Scientist: The target is a lactococcin 972 family bacteriocin from Streptomyces: MAKVAVTASVLLAGMAVATPAQAASGVTRGHIGCFNYSYGDGISTTTVYFHNICKHTATINIWWKDGRIDYMRAATVKANGKGHLKHTGSIKSIYG

The starting antibody Fv is: VH: EVQLLESGGDLIQPGGSLRLSCAASGVTFDKYFMSWVRQAPGKGLEWVSIISDDGSTLYADSVKGRFTISRDNSKNTLYLQMHSLRAEDTAVYYCARQTLRSNAYVWGKGTTVTVSS VL: DIVMTQSPSFLSASVGDRVTITCRASQGIEITVAWYQQKPGKAPKLLIQAAHTLQSGVPSRFSGSGSGTEFTLTISSLQPEDFATYYCQQQSDTVLTFGQGTKVEIK

A model of the two together, with the target as the first chain:
């Protein structure tokens, strides 16, 4: 299972480490496992939009941090399906 | 072929502490979410806590501040440290493994905690 | 928290009957629902995930349906080994809640 953790980046010397690409106007776009995803620079809430690009059902699992409290939501998405998940806080981790 | 075996359940007085363990065989923990689920006598299933592969945790409100979930991936073992136990914590406690892809639970056999004066 | 409400809580049925159990989520969860069977003294057993995906080794008389807020587990012809308690579970939110259960007993 693939994971993207959204933390202050620490690049490992001599290894390629996948990190989310920051788009213009504060939109983050990325890919993890079966999912292409995007989200904005939400301070109070963050919505993650996603697309399952695999030919099978897959689950995206997203963790938010809102102050000292973690939250988690997940969606089971059909092949080629799209969706979104929203919570207060900022993105901590995305699993796909 | 994957087996989860809980242990550490006991009879204990209110206010006491207890540590449950869940040992896995047939697979390593490090790519899975792990959960505790409990079932009071004659009652339904109640989710208690989850821990992610990197150690992030969530708790049911009924146990928050009293219970601590942890994992030791080198020993392939999940723990539930329980403090300030109450009569309503009496239950069979199941360990459950959850794949990130399917969210499907693989259940252990359960261990019984009884909190009684 | 997402509340999962099962109905009926109790069901008396005969071998060969068609049995339908419903579960309603307090908010939309798409297909992020599992169904479990539990017999007395045993751990729960996964029957269906993703609302309708039958698990390996589960008899084809079991089926699941629904999306959004309404979900159904159906047993097309009840067998003696199907007398058990059935639970739905959502895994879409921070608190991973179960329905209250539906006990299926011999009539």
């Amino acid at each position: 299972m693939a994971k993207v953790a959204v933390t202050a980046s620490v690049l490992l010397a001599g290894m390629a480490v996948a990190t989310p690409a920051q788009a213009a106007s504060g939109v983050t776009r990325g890919h993890i496992g079966c999912f292409n995803y995007s989200y904005g620079d939400g301070i109070s809430t963050t919505t993650v939009y996603f697309h399952n690009i695999c030919k099978h059902t897959a689950t995206i699992n997203i963790w938010w941090k809102d102050g000292r409290i973690d939250y988690m939501r997940a969606a089971t998405v059909k092949a080629n399906g799209k969706g979104h998940l929203k919570h207060t806080g900022s993105i901590k981790s995305i699993y796909g | 072929e994957v087996q989860l075996l809980e242990s550490g359940g006991d009879l204990i007085q209110p206010g006491g502490s207890l540590r449950l363990s869940c040992a896995a065989s047939g697979v390593t923990f490090d790519k899975y979410f792990m959960s505790w689920v409990r079932q009071a006598p004659g009652k339904g299933l109640e989710w208690v806590s989850i821990i992610s592969d990197d150690g992030s945790t969530l708790y049911a409100d009924s146990v928050k501040g009293r219970f601590t979930i942890s994992r030791d991936n080198s020993k392939n073992t999940l723990y539930l440290q329980m403090h300030s136990l109450r009569a309503e914590d009496t239950a069979v406690y199941y360990c459950a493994r959850q794949t990130l892809r399917s969210n499907a639970y693989v259940w252990g056999k359960g261990t019984t905690v009884t909190v009684s004066s | 928290d997402i509340v999962m409400t099962q109905s009926p809580s109790f069901l008396s049925a005969s071998v060969g009957d068609r049995v339908t159990i419903t579960c309603r989520a307090s908010q939309g969860i798409e297909i992020t629902v599992a169904w479990y069977q539990q017999k007395p003294g045993k751990a729960p057993k996964l029957l269906i995930q993703a609302a309708h995906t039958l698990q390996s080794g589960v008899p084809s008389r079991f089926s699941g349906s629904g999306s959004g807020t309404e979900f159904t587990l159906t047993i097309s012809s009840l067998q003696p080994e199907d007398f058990a308690t059935y639970y739905c579970q959502q895994q879409s939110d921070t608190v991973l809640t179960f329905g209250q259960g539906t006990k299926v007993e011999i009539k």

Colleague: All structures and binding outcomes here are computed, not measured.

Scientist: I number each chain sequentially, marking binder chains H: and L: and leaving target residues unprefixed. The first trial makes H:Phe33Met, H:Leu58Trp and L:Ser92Asp. H:Phe33 rests against Asn61 and Tyr95, H:Leu58 against Trp63 and Met72, and L:Ser92 hydrogen-bonds to Ala74. Any predicted binding penalty?

Colleague: Yes, a large one. No reliable complex emerges, so the cause is unclear. The starting design remains the parent.

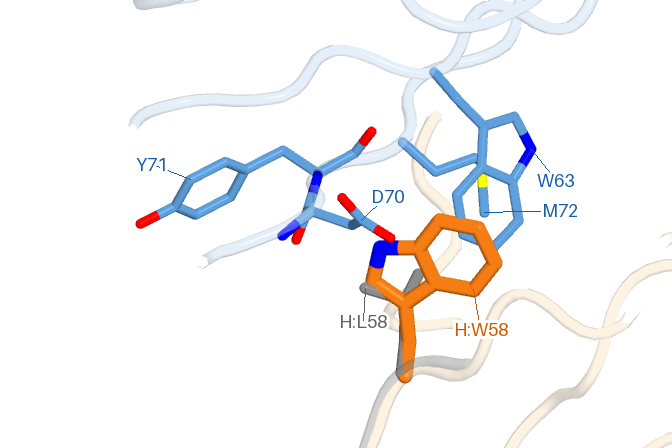
H:Leu58Trp overlaid on the parent's pose near Trp63 and Met72, with the old side chain gray, the new orange and target residues blue. The close-ups each come from a single predicted structure, whose polar contacts are dashed; only those that persist from model to model count as bonds in the text.

Scientist: H:Ser102 has no steady contact, and L:Ile31 touches Thr76. With H:Ser102Asn and L:Ile31Leu, is the variant predicted to bind less or more avidly?

Colleague: More avidly, and both carry forward. H:Asn102 grazes Thr59. L:Leu31 touches Thr76 and Lys78 and forms a backbone hydrogen bond with Thr76, while L:Asp93 gains a salt bridge to Arg73. The light chain may fit better.

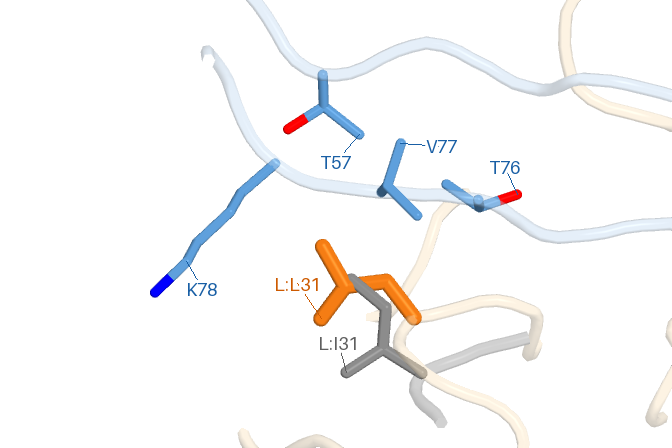
L:Ile31Leu beside Thr76 and Lys78.

Scientist: H:Phe33 contacts Asn61, Trp63 and Tyr95, while L:Thr94 hydrogen-bonds to Met72's backbone through its backbone and hydroxyl. So if I introduce H:Phe33Trp and L:Thr94Val, does binding go down?

Colleague: Yes, predicted binding drops sharply, with no dependable pose. Valine lacks the hydroxyl, and tryptophan may be too large.

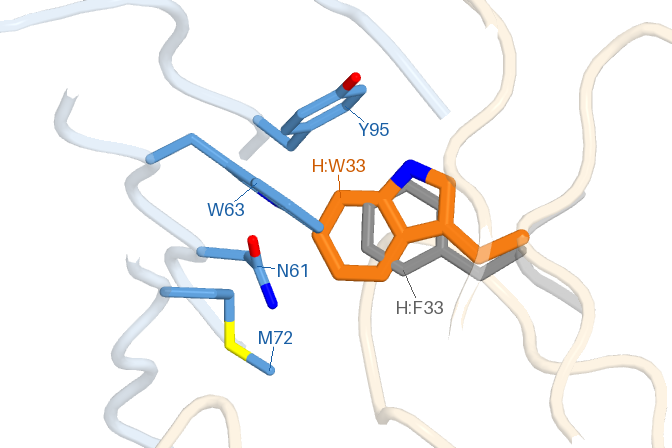
H:Phe33Trp overlaid near Asn61, Trp63 and Tyr95.

Scientist: H:Ser52 lies against Trp63, and L:Thr94 holds Met72. Do H:Ser52Trp and L:Thr94Ile hurt binding?

Colleague: Yes, they hurt predicted binding badly. The placement is uncertain, but crowding at Trp63 or the missing threonine hydroxyl could contribute.

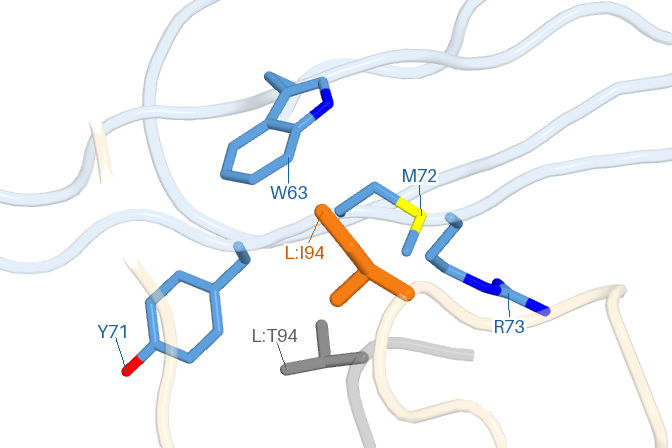
L:Thr94Ile overlaid near Tyr71, Met72 and Arg73.

Scientist: H:Ser52Thr changes that same serine, and L:Thr32Ile replaces a hydrogen-bond partner of Thr76's backbone. Any binding penalty?

Colleague: A heavy one is predicted, without a trustworthy structure. Isoleucine's side chain cannot make that bond, which may matter.

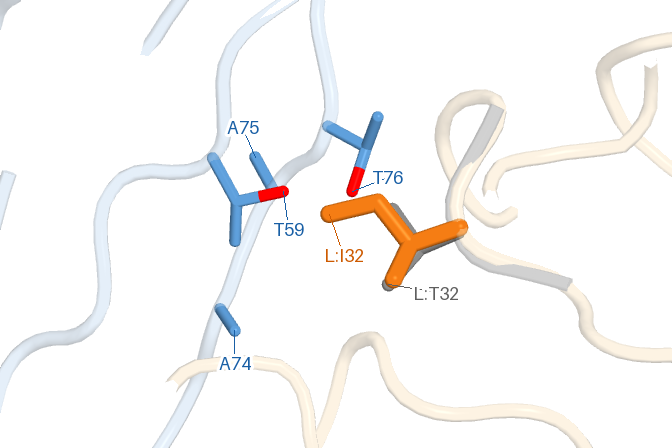
L:Thr32Ile overlaid near Ala75 and Thr76.

Scientist: H:Arg101 brushes Met1 and Thr59, and L:Ser92 bonds to Ala74 through backbone and hydroxyl. Would a variant with H:Arg101His and L:Ser92Ala bind less or more avidly than the parent?

Colleague: More avidly in the prediction, so it becomes the parent. H:His101 settles against Thr59, and L:Ala92 keeps the backbone bond, suggesting that this hydroxyl is dispensable. Other heavy-chain residues gain packing with Met1, Lys3 and Met72.

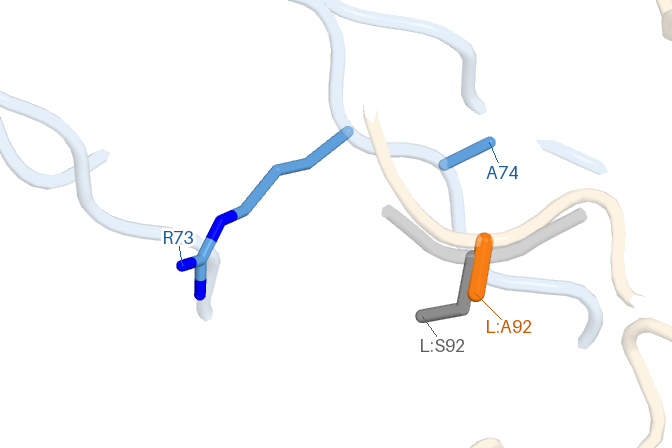
L:Ser92Ala beside Arg73 and Ala74.

Scientist: H:Ser52 touches Trp63, H:Asp54 pairs with Lys3 and hydrogen-bonds to Ser93, and L:Glu30 skims Ala75 through Val77. If I introduce H:Ser52Asn, H:Asp54Glu and L:Glu30Thr, does binding go down?

Colleague: No, predicted binding goes up, and all three carry forward. H:Asn52 keeps Trp63 and hydrogen-bonds to Tyr95, while L:Thr30 and L:Thr32 gain hydrogen bonds to Thr76. H:Glu54 only grazes Ser93 and Tyr95. The new bonds may outweigh the lost salt bridges to Lys3.

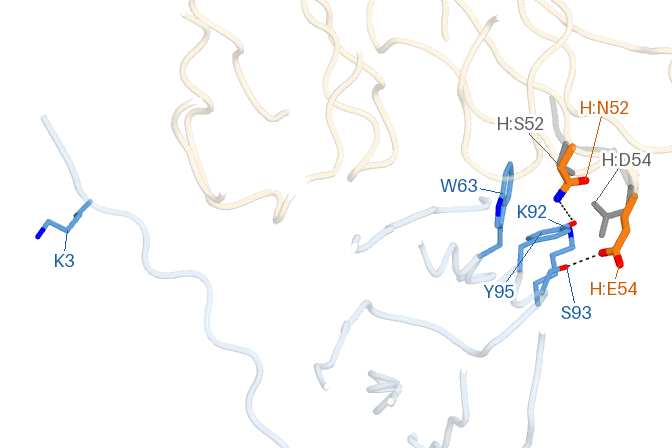
H:Asp54Glu and H:Ser52Asn among Lys3, Trp63, Ser93 and Tyr95.

Scientist: H:Phe33 now contacts Trp63 and Tyr95, H:Asp53 hydrogen-bonds to Tyr95, and H:Asn103 has no steady partner. Do H:Phe33Tyr, H:Asp53Pro and H:Asn103Ala hurt binding?

Colleague: No, predicted binding is essentially unchanged, and the parent stays. H:Tyr33 hydrogen-bonds to Trp63. H:Pro53 only leans on Tyr95, but H:Glu54 now bonds to it, perhaps compensating.

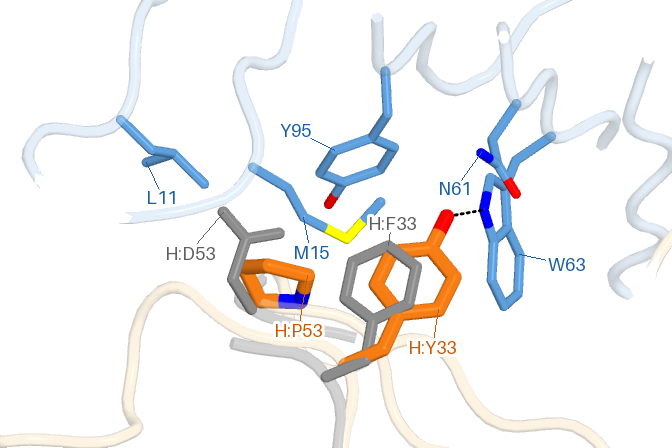
H:Phe33Tyr and H:Asp53Pro near Trp63 and Tyr95, with the parent overlaid.

Scientist: H:Phe33 meets those same rings, L:Ala92 bonds to Ala74, and L:Asp93 now just brushes Met72 and Arg73. Any penalty from H:Phe33Tyr, L:Ala92Asp and L:Asp93Ser?

Colleague: Yes, a large predicted penalty, in a different pose. H:Tyr33 bonds to Asp70, L:Asp92 to Met72 and Arg73, and L:Ser93 touches Tyr71. Even with a salt bridge, the new arrangement seems a poor trade for the Ala74 pairing.

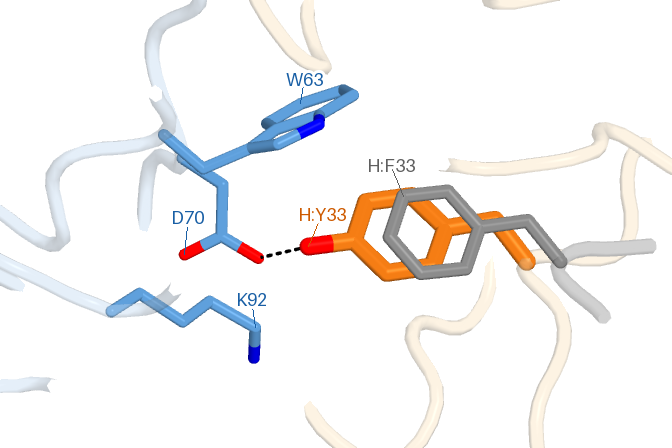
H:Phe33Tyr near Trp63, Asp70 and Lys92, with the parent overlaid.

Scientist: L:Thr32 bonds to Thr76, L:Gln91 skims Met72 and Ala74, and L:Thr94 bonds to Met72. With L:Thr32Gln, L:Gln91Ile and L:Thr94Ile, is predicted binding less or more avid?

Colleague: Far less avid, with no convincing complex. Losing both threonine hydroxyls along this target strand is a plausible cause.

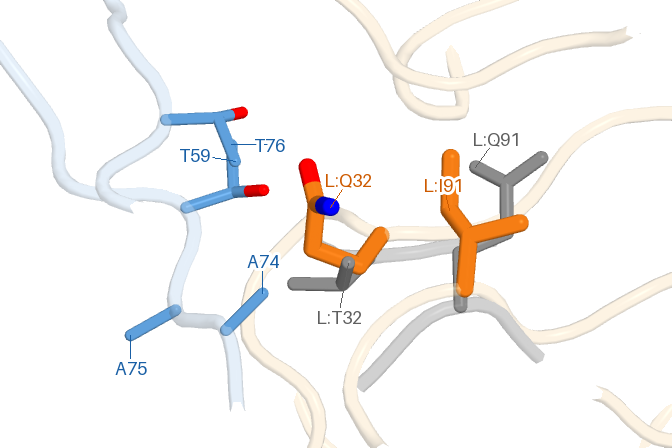
L:Thr32Gln and L:Gln91Ile overlaid near Ala74 and Thr76.

Scientist: H:Thr57 grazes Trp63 and Asp70, H:Leu58 nestles among Trp63, Asp70, Tyr71 and Met72, and L:Gly28 has no steady contact. If I introduce H:Thr57Ile, H:Leu58Tyr and L:Gly28Pro, does binding go down?

Colleague: Yes, it is predicted to drop steeply. The pose is unresolved, though a ring may not fit leucine's niche.

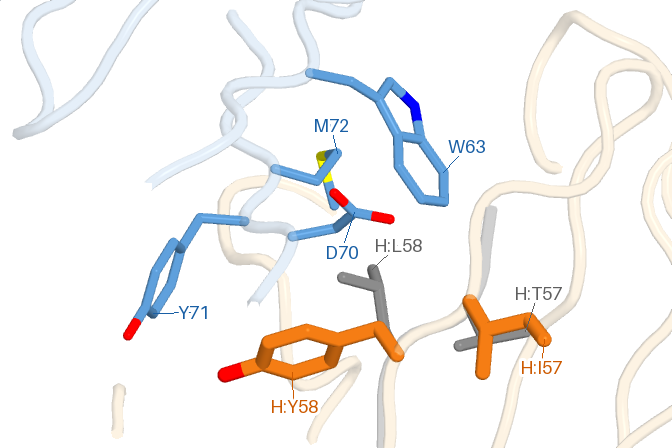
H:Leu58Tyr and H:Thr57Ile overlaid near Trp63, Asp70 and Met72.

Scientist: Back to H:Phe33, on Trp63 and Tyr95, and L:Thr94, on Met72. Do H:Phe33Tyr and L:Thr94Val hurt binding?

Colleague: Yes, predicted binding suffers greatly. H:Tyr33 hydrogen-bonds to Asn61 and Trp63, but L:Val94 keeps only the backbone bond, and packing on Thr59, Tyr71 and Met72 is lost. Valine is close to threonine in shape, so I suspect the missing hydroxyl, though the substitution isn't isolated.

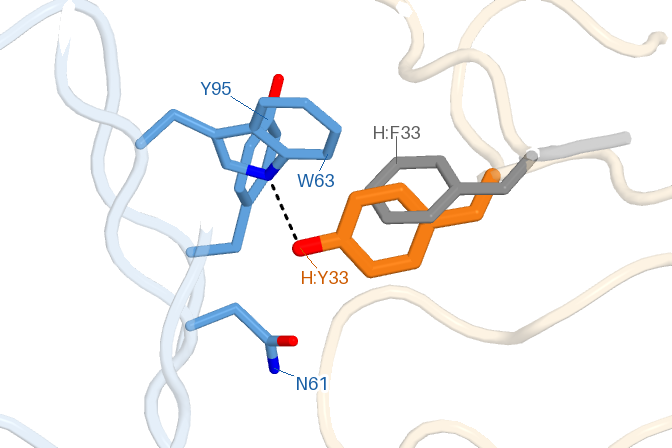
H:Phe33Tyr beside Asn61, Trp63 and Tyr95.

Scientist: H:Phe33 and H:Leu58 share Trp63, and H:Leu100 touches Tyr95. Any penalty from H:Phe33Asp, H:Leu58Ala and H:Leu100Asn?

Colleague: Yes, a severe one is predicted, and no clear pose forms. Together they probably strip too much hydrophobic surface from the target's rings.

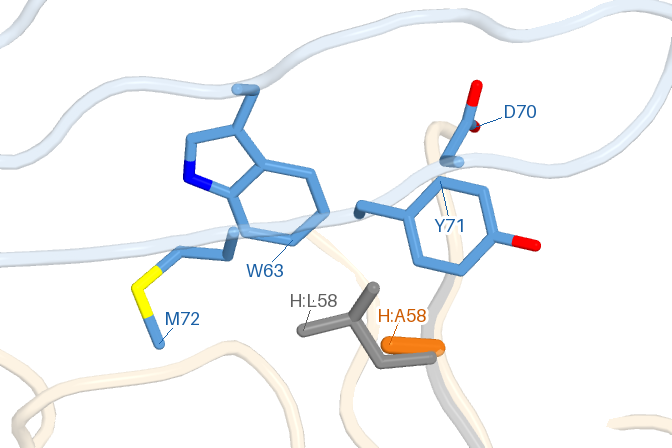
H:Leu58Ala overlaid near Trp63, Tyr71 and Met72.

Scientist: H:Leu100 contacts Tyr95, L:Leu31 contacts Thr76, and L:Gln27 has no steady partner. Would H:Leu100Lys, L:Gln27Thr and L:Leu31Phe make it bind less or more avidly?

Colleague: About equally avidly, as modelled, so the parent stays. H:Lys100 keeps Tyr95 and adds Met1, Asn61 and Gly96, and L:Phe31 adds Thr57. H:Phe33 loses Trp63, possibly offsetting those gains.

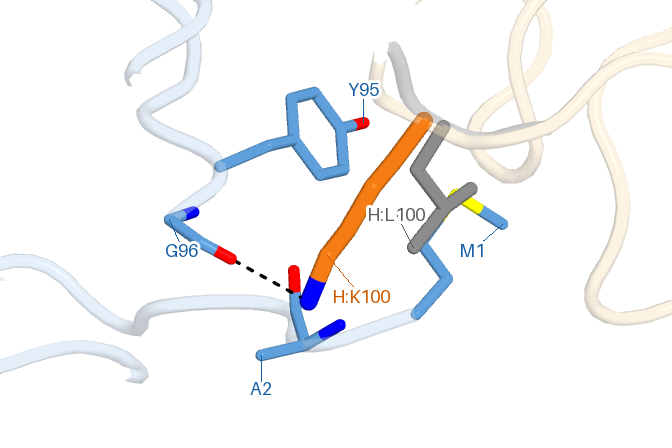
H:Leu100Lys beside Met1, Tyr95 and Gly96.

Scientist: H:Phe33 sits against Trp63 and Tyr95, while H:Ala104 makes no lasting contact. If I introduce H:Phe33Tyr and H:Ala104Gly, does binding go down?

Colleague: Yes, predicted binding drops. The pose changes, with H:Tyr33 leaving Tyr95 and bonding to Asp70 and Lys92. Either the new hydroxyl or glycine's flexibility could be responsible.

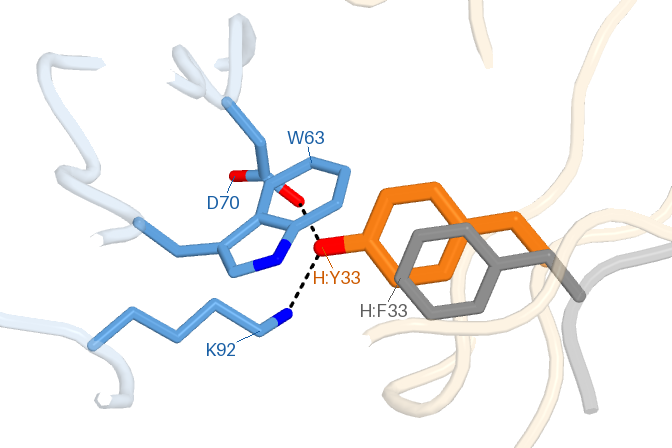
H:Phe33Tyr among Trp63, Asp70 and Lys92, with the parent overlaid.

Scientist: H:Phe33 and H:Leu100 both touch Tyr95. Do H:Phe33Tyr and H:Leu100Asn hurt binding?

Colleague: Yes, they hurt predicted binding. Both still touch Tyr95, and H:Asn100's backbone bonds to Asn61. H:Tyr33 trades packing on Trp63 for a hydrogen bond. Polar contacts may not repay the lost hydrophobic ones.

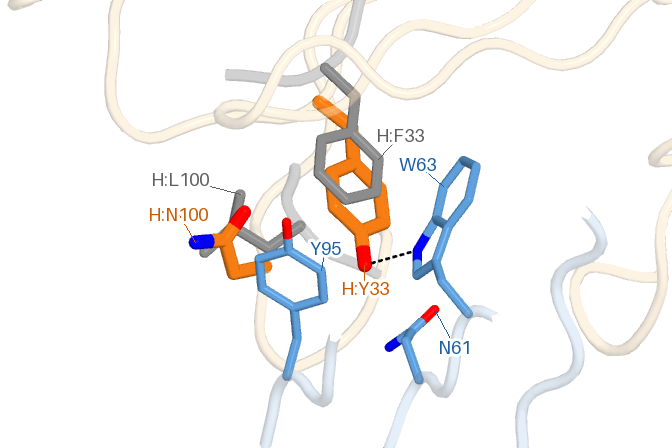
H:Phe33Tyr and H:Leu100Asn beside Asn61, Trp63 and Tyr95.

Scientist: H:Leu58 fills its niche by Trp63 and Met72, and L:Leu96 grazes Met72. Any penalty from H:Leu58Ala and L:Leu96Trp?

Colleague: Yes, a penalty is predicted. L:Trp96 presses against Met72, but H:Ala58 has no steady contact, the pose shifts and H:His101 loses its Thr59 packing. Alanine is probably too short.

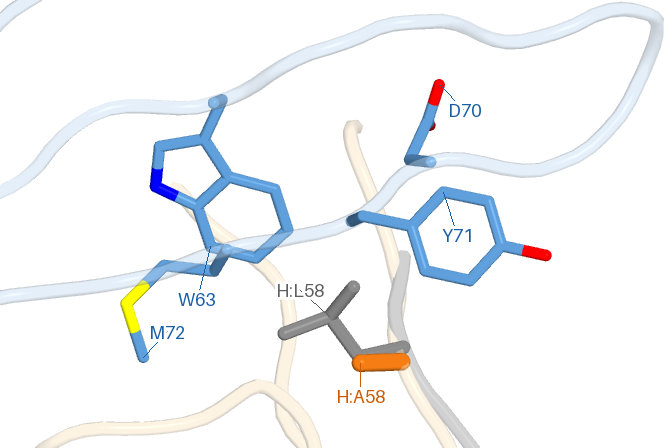
H:Leu58Ala beside Trp63, Asp70, Tyr71 and Met72.

Scientist: H:Asn52 contacts Trp63 and Tyr95, L:Ala92 pairs with Ala74, and L:Thr94 with Met72. With H:Asn52Phe, L:Ala92Thr and L:Thr94Val, is predicted binding less or more avid?

Colleague: Much less avid, with no reliable placement. Losing side-chain hydrogen bonds to Tyr95 and Met72 may explain it.

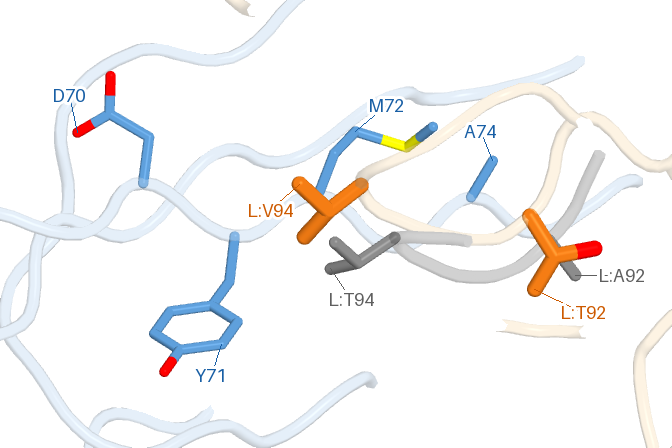
L:Thr94Val and L:Ala92Thr near Met72 and Ala74.

Scientist: Which design is best overall?

Colleague: The current parent, predicted to bind far better than the start, with a confidently modelled interface. It carries H:Ser52Asn, H:Asp54Glu, H:Arg101His, H:Ser102Asn, L:Glu30Thr, L:Ile31Leu and L:Ser92Ala: VH: EVQLLESGGDLIQPGGSLRLSCAASGVTFDKYFMSWVRQAPGKGLEWVSIINDEGSTLYADSVKGRFTISRDNSKNTLYLQMHSLRAEDTAVYYCARQTLHNNAYVWGKGTTVTVSS VL: DIVMTQSPSFLSASVGDRVTITCRASQGITLTVAWYQQKPGKAPKLLIQAAHTLQSGVPSRFSGSGSGTEFTLTISSLQPEDFATYYCQQQADTVLTFGQGTKVEIK

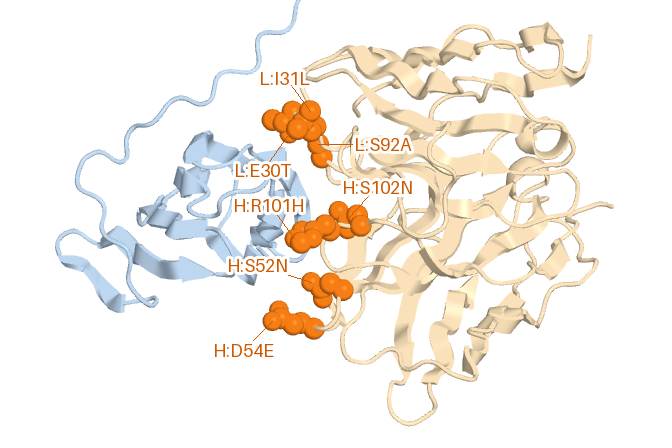
The final complex, with the target pale blue, the binder pale orange and substituted side chains as orange spheres.

Scientist: What does this target want from a binder?

Colleague: Substitutions always came in groups, so individual preferences are inferences. Around Trp63 and Tyr95, the predictions favor hydrophobic packing from H:Phe33, H:Leu58 and H:Leu100, though lysine may serve at the last. Compact polar residues add hydrogen bonds: H:Asn52 and H:Asp53 to Tyr95, and H:Ser56 to Lys92. H:His101 both packs against and bonds to Thr59.

Along the strand from Met72 to Thr76, they favor backbone pairing through small L:Ala92 and through L:Thr94, threonine hydroxyls at L:Thr30, L:Thr32 and L:Thr94, and a hydrophobic residue like L:Leu31 against Thr76.

They disfavor variants that replace L:Thr32 or L:Thr94, shrink or enlarge H:Leu58, put a large ring in place of H:Asn52, or put aspartate in place of L:Ala92. No variant replacing H:Phe33 improves predicted binding, even when it adds hydrogen bonds.